# Reshaping a nanobody against ClpS

Our target is ClpS from Roseobacteraceae, an adapter protein that delivers substrates to the ATP-dependent Clp protease. The site is a helical surface and its neighboring loop, where exposed hydrophobic side chains sit among charged and polar ones.

Here is the target: MMMADGPKDGDDTELLTKTRPKTKRPPLYKVMLLNDDFTPMEFVVLVLERFFGLNHAQAFEIMLTVHKKGLAVVGVFSHEIAETKVAQVMDFARRHQHPLQCTMEKEE

And here is our starting nanobody: QWQLVESGGGLVQAGGSLRLSCTASGRISSIDLMGWYRQTAGNEREWVAYIFSSGSTLYADSVKGRFTISRDNAKNTVYLQMNSLKPEDTAVYYCAAFVRRRRGGRPPGLYESWGQGTPVTVSS

Predicted structure:
Amino acid sequence: MMMADGPKDGDDTELLTKTRPKTKRPPLYKVMLLNDDFTPMEFVVLVLERFFGLNHAQAFEIMLTVHKKGLAVVGVFSHEIAETKVAQVMDFARRHQHPLQCTMEKEE
Amino acid sequence: QWQLVESGGGLVQAGGSLRLSCTASGRISSIDLMGWYRQTAGNEREWVAYIFSSGSTLYADSVKGRFTISRDNAKNTVYLQMNSLKPEDTAVYYCAAFVRRRRGGRPPGLYESWGQGTPVTVSS
């Protein structure tokens, strides 16, 4: 689902009408990779490049963050796209017999 | 914490070669990832090449085909063979080592060690 701006508020009407607060955009979701003891570092780099379109430098830095911090945000997407990314990564990791975990959470 | 000692830097003419060495104070077979970064004045360090414990390697696009990273576990040393050097390769080169902290009910972590740097100057 594509992100859309809320209704425009703040017209020049001087009547009693108040400018409505800007409505919230559809929620976005962070997609994250989690650290584990067994997934090879190079596999994490491959996942980042293949499914998130990152270049080598970006993918490498995020891979290091996963291991340093226990997790890293790898992208922010609409709900449907985030679900698809999580499913693709999880399926790919399991086919390659790695326990890599990919999750999503609402961005606030 | 690992101690890393770099050597092999110096002055070289464009088109020439240098071999950098990085010797670790501990066994490098227990290090998950070793690599080389470089830095020019006023800029952030940029990665150059990595070698994983598996032996797999990764190179920055700017050095691919010219630089080769390798390991010698018996000597606890990682090498960067730099061929066809260009003036834009001029930088201070840093060795880095990364060791994953296995969780085992503990917070995750990545132990990193850096060398002091070895200057490389490529003259035109």

Numbering runs sequentially along each chain, without an antibody scheme. The target's helices present M41, F60 and L64, bordered by E42, H56, H67 and K68, while its loop offers N35, D36, D37 and T39.

All structures and binding effects here are computed estimates, untested by experiment. Each step changes the best binder so far, which we call the parent.

## 1. Positions 32 and 50

We begin with D to L at position 32 in CDR1 and Y to F at position 50 in CDR2. The original residues rest against target M41 and F60, respectively.

With these changes, the binder may well bind less avidly, the model predicts. No reliable pose emerges, so contacts cannot tell us which loss of polarity matters. We keep the parent.

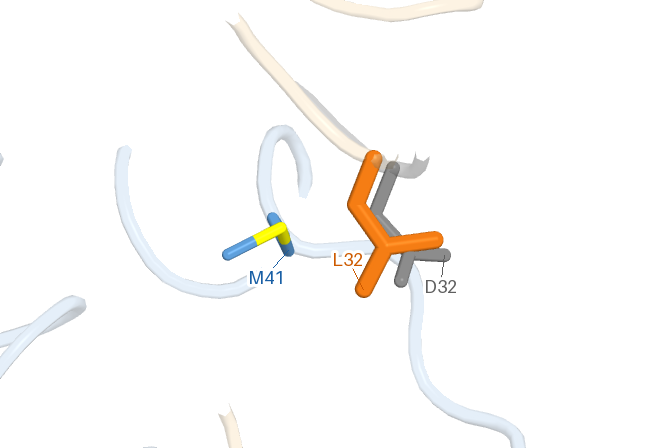
D to L at position 32 is shown beside target M41, with the old side chain gray, the new one orange and the target blue. Throughout, dashed lines are the polar contacts of just the one model drawn; the description keeps to bonds found in a majority of the models.

## 2. Positions 59 and 100

Next come Y to S at position 59 in CDR2 and R to L at position 100 in CDR3. Y59 grazes target H56. R100 hydrogen-bonds to the target backbone at D36 and T39 and lies against M41 and H67.

With both applied, predicted binding is greatly reduced, and the parent stays. The pose is uncertain, but leucine's side chain cannot donate hydrogen bonds, which plausibly contributes.

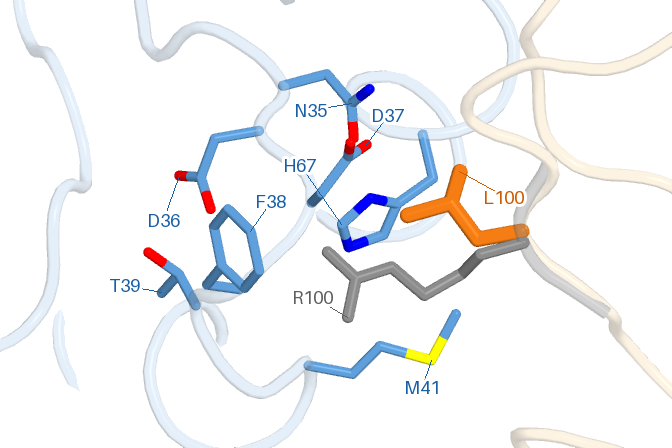
R to L at position 100 is overlaid on the parent's pose, near target D36, T39, M41 and H67.

## 3. Positions 54 and 100

Now take S to K at position 54 in CDR2 and R to K at position 100. S54 hydrogen-bonds to target E42, while R100 holds the target's loop.

Against the parent, the predicted advantage goes to the parent. We have no dependable pose. Lysine may be too long for position 54 despite its attraction to glutamate, though this pair cannot establish that.

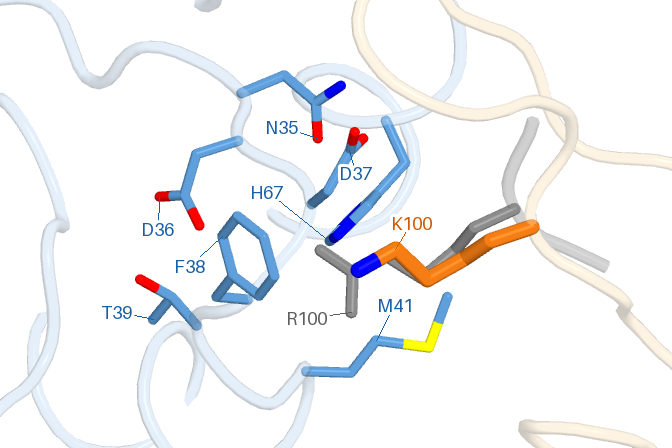
R to K at position 100 appears with target N35 through T39, M41 and H67.

## 4. Positions 52 and 102

We try F to H at position 52 in CDR2 and R to K at position 102 in CDR3. F52 covers target M41 and E42, and R102 leans on target D37.

In this model, the pair appears to leave the binder far worse at binding, so we drop it. Its placement is unresolved, but polar histidine may be a poor partner for methionine.

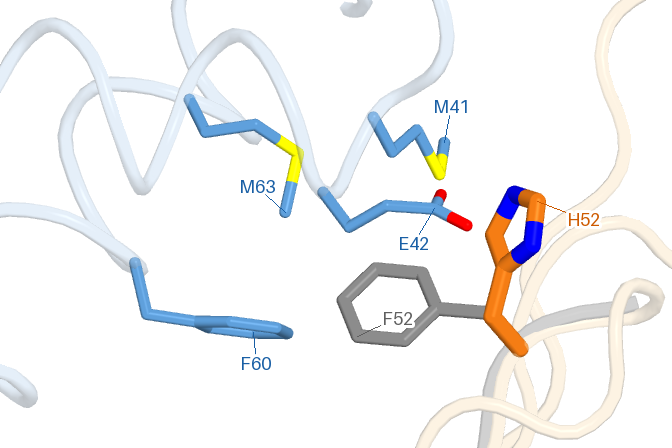
F to H at position 52 is overlaid on the parent's pose, near target M41, E42, F60 and M63.

## 5. Position 98

Here is a single change, F to Y at position 98 in CDR3, where the ring touches target L64.

Carrying it, the binder is expected to attach more firmly, and it becomes our parent. Y98 still touches L64, while a backbone hydrogen bond to target D37 passes from binder R103 to G104. Perhaps this particular CDR3 settles differently, but the contacts offer no clear explanation.

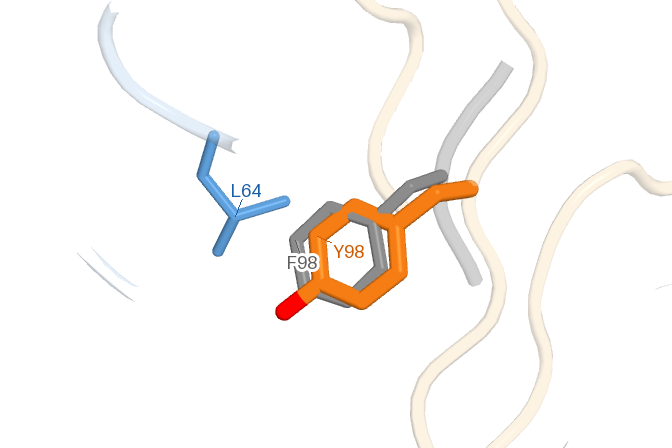
F to Y at position 98 appears beside target L64.

## 6. Positions 58 and 109

Consider L to G at position 58 in CDR2 with G to R at position 109 in CDR3. L58 sits against target H56, and G109 bonds backbone to backbone with target H67.

If the binder undergoes both changes, its complex is predicted to form far more readily. We carry both forward.

G58 only brushes H56, and R109 finds no lasting partner. Elsewhere, binder W47, F52 and S56 gain target F60, V45 and a hydrogen bond to E42, respectively. Binder G104 and P108 let go of target D37 and G70. Removing leucine may let CDR2 settle closer, although either change could be responsible.

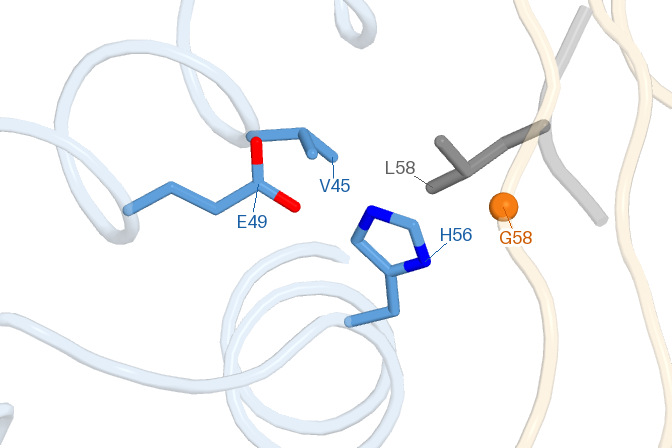
L to G at position 58 appears with target V45, E49 and H56.

## 7. Positions 32 and 56

We pair D to L at position 32 with S to R at position 56 in CDR2. D32 now skims target M41, and S56 hydrogen-bonds to target E42.

With these changes, the modeled binder may well bind much less avidly, so neither stays. R56 forms a salt bridge with target E49 but loses the E42 hydrogen bond. Binder L33 and R100 also lose packing against target M41 and H67, suggesting that the new bridge comes at the expense of overall fit.

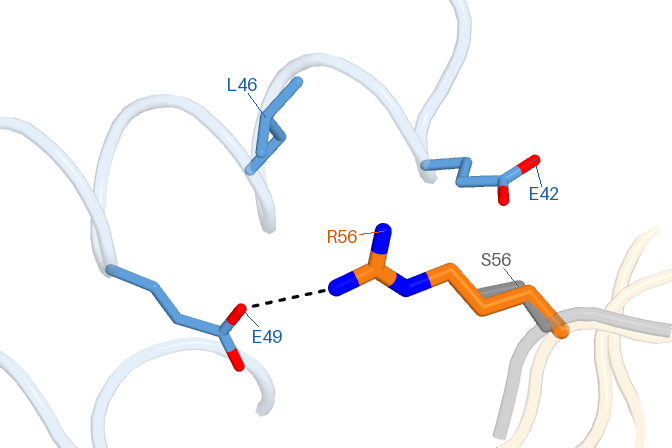
S to R at position 56 appears with target E42, L46 and E49.

## 8. Positions 32 and 52

Next are D to P at position 32 and F to I at position 52. D32 skims target M41, while F52 spans target M41, E42 and V45.

With both applied, predicted binding is roughly maintained, and we keep the parent. P32 stays peripheral, and I52 misses V45. Binder Y50 and L110 gain hydrogen bonds to target H56 and H67, while binder Y59 and R100 lose theirs to target H56 and T39. Gains and losses may cancel.

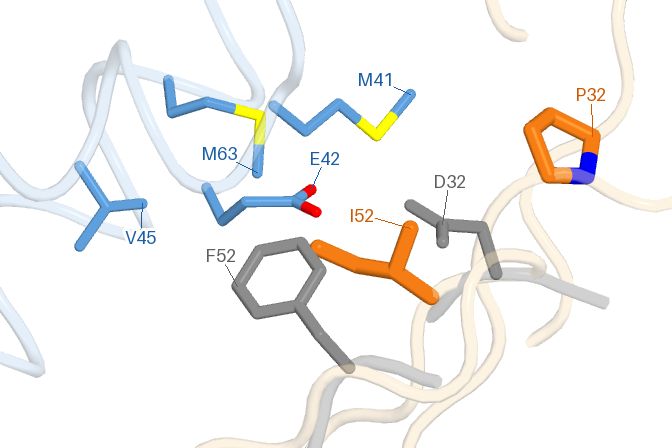
F to I at position 52 and D to P at position 32 appear with target M41, E42, V45 and M63.

## 9. Positions 52 and 110

Now we make F to L at position 52 and L to V at position 110 in CDR3. F52 spans target M41, E42 and V45, and L110 nestles among target M41, L64, H67 and K68.

In computed binding, the parent wins by a wide margin. The variant has no trustworthy pose, though shrinking both hydrophobic side chains could leave gaps around M41.

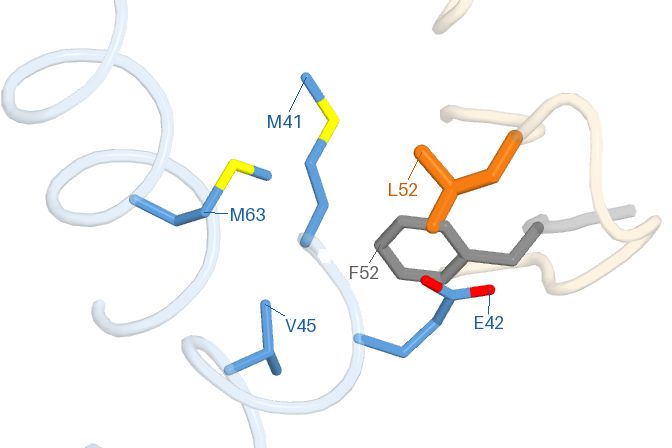
F to L at position 52 appears with target M41, E42, V45 and M63.

## 10. Positions 33 and 108

Take L to V at position 33 in CDR1 and P to A at position 108 in CDR3. L33 contacts target M41 and F60, and P108 contacts target D37.

In this model, the pair appears to leave the binder better at binding, giving us a new parent. V33 keeps its partners, and A108 adds a backbone hydrogen bond to D37. Binder D32, Y98 and R100 gain contact with target M41, F60 and N35, respectively. Unlike proline, alanine has a backbone NH to donate, which may help, but neither change is tested alone.

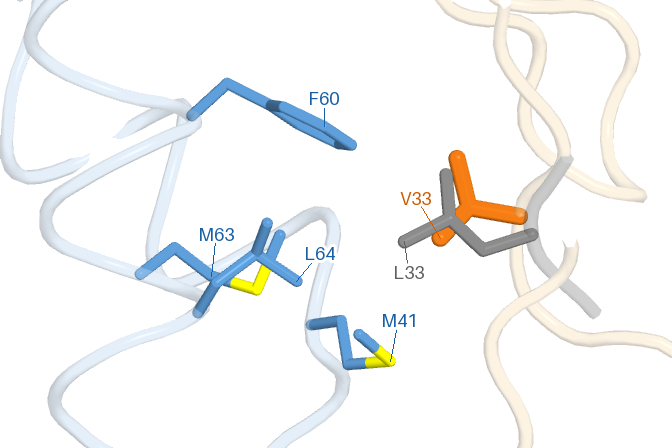
L to V at position 33 appears with target M41, F60, M63 and L64.

## 11. Positions 52 and 54

We combine F to I at position 52 with S to N at position 54. F52 covers target M41, E42 and V45, and S54 bonds to E42.

Carrying these, the binder is expected to attach less firmly, so the parent stands. N54 retains its bond, but I52 reaches only M41, and binder S56 loses its bond to E42. Contacts with target H56 also rearrange. A looser fit around E42 seems the likely cost.

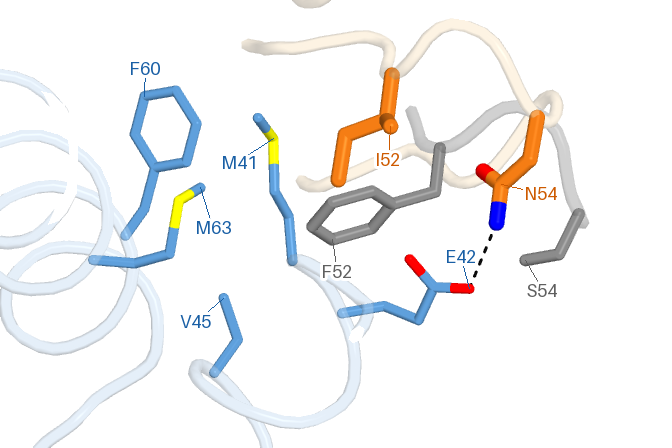
F to I at position 52 and S to N at position 54 appear with target M41, E42 and V45.

## 12. Positions 54 and 98

Here we have S to H at position 54 and Y to V at position 98. S54 bonds to target E42, and Y98 lies across target F60 and L64.

If the binder undergoes both, its complex is predicted to form far less readily, and we discard them. H54 still bonds to E42, but V98 loses F60. Binder V33 and F52 slip off target M41 and V45, and framework R45 approaches the like-charged target K68. The whole binder may be shifting unfavorably.

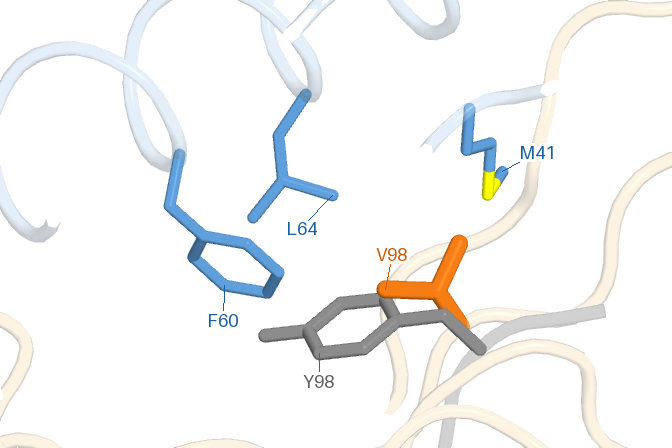
Y to V at position 98 appears with target M41, F60 and L64.

## 13. Position 100

Now comes R to K at position 100 alone. R100 currently hydrogen-bonds to target N35, H67 and the backbone of D36 and T39, and touches M41.

With lysine, the modeled binder may well bind much as before, and we retain arginine. K100 preserves those contacts and also touches target D37. Apparently either long, positive donor serves, which points suspicion in step 3 toward position 54, albeit in a different parent.

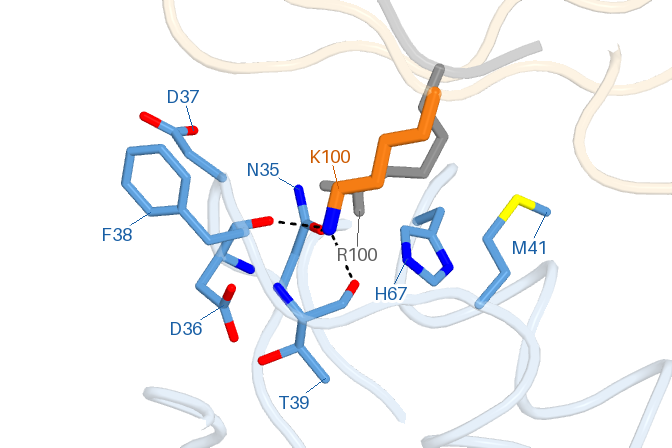
R to K at position 100 appears with target N35 through T39, M41 and H67.

## 14. Position 98

We next make Y to F at position 98, removing the hydroxyl from the ring against target F60 and L64.

With this applied, binding is presumably about the same in the model, and tyrosine stays. F98 keeps the same partners. The ring seems to be what matters now, so the benefit in step 5 probably depends on its surroundings.

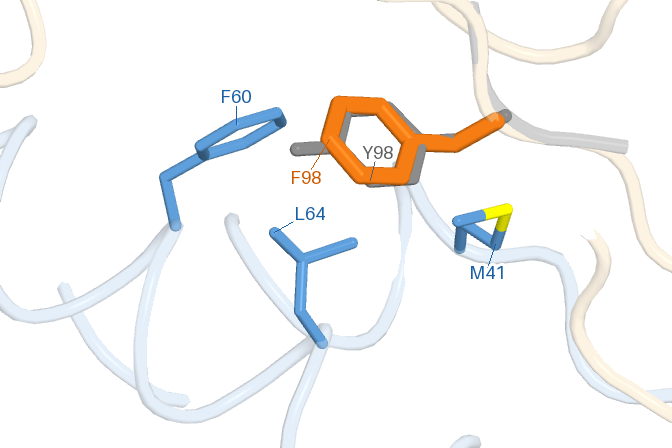
Y to F at position 98 appears with target M41, F60 and L64.

## 15. Positions 52 and 58

Consider F to K at position 52 with G to Q at position 58. F52 covers target M41, E42 and V45, while G58 just brushes target H56.

Variant against parent, the prediction strongly favors the parent. Without a credible pose, we can only suspect that charge suits the M41 patch poorly, or that glutamine crowds position 58.

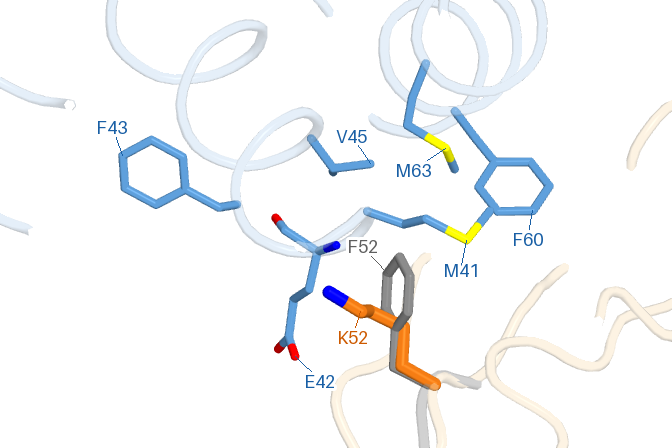
F to K at position 52 is overlaid on the parent's pose, near target M41, E42, V45 and F60.

## 16. Position 32

We change D to M at position 32, where aspartate rests against target M41.

In this model, methionine appears to leave the binder far worse at binding, so aspartate stays. M32 still touches M41, but binder V33 and R100 both lose it, and R100 loses its bond to target N35. The longer hydrophobic side chain may displace its neighbors.

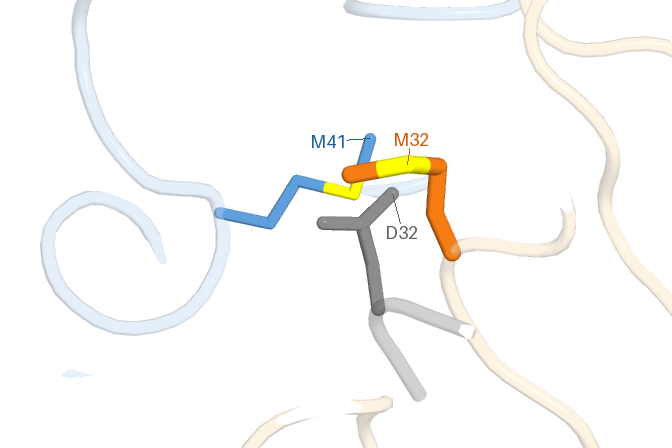
D to M at position 32 appears beside target M41.

## What ClpS asks of a binder

The best design comes from step 10 and carries V33, G58, Y98, A108 and R109. It has a confidently modeled interface and is predicted to bind far better than the start.

Here is its sequence: QWQLVESGGGLVQAGGSLRLSCTASGRISSIDVMGWYRQTAGNEREWVAYIFSSGSTGYADSVKGRFTISRDNAKNTVYLQMNSLKPEDTAVYYCAAYVRRRRGGRPARLYESWGQGTPVTVSS

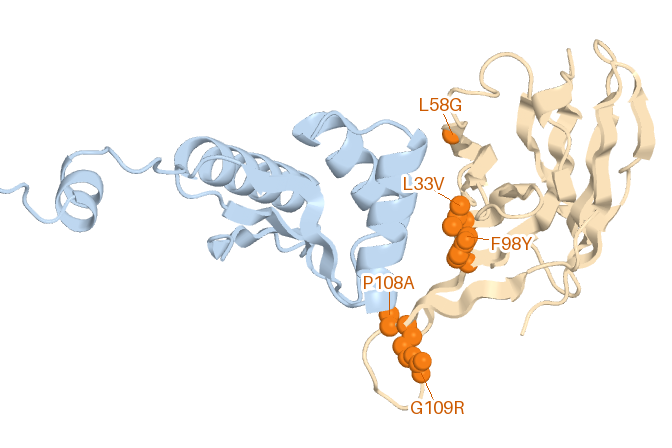
The final complex shows the target in pale blue and the binder in pale orange, with changed side chains as orange spheres.

The predictions favor a hydrophobic cover over target M41, V45, F60 and L64. The binder supplies it with aromatic rings at 47, 50, 52 and 98, valine at 33 and leucine at 110. Either F or Y serves at 98 in the final setting, and no variant replacing F52 comes out ahead.

Around that center, they favor small hydrogen-bonding serines at 54 and 56 for target E42, and R or K at 100 for the target's loop. Binder R102 and the A108 backbone engage target D37, while binder E112 pairs with target K68. Glycine at 58 and arginine at 109 are favored together, with their separate roles unresolved.

The predictions discourage long hydrophobic side chains at 32. With less certainty, because those changes come in pairs, they also discourage polar residues at 52, larger ones at 54, 56 and 58, smaller ones at 98 and 110, and a nonpolar residue at 100.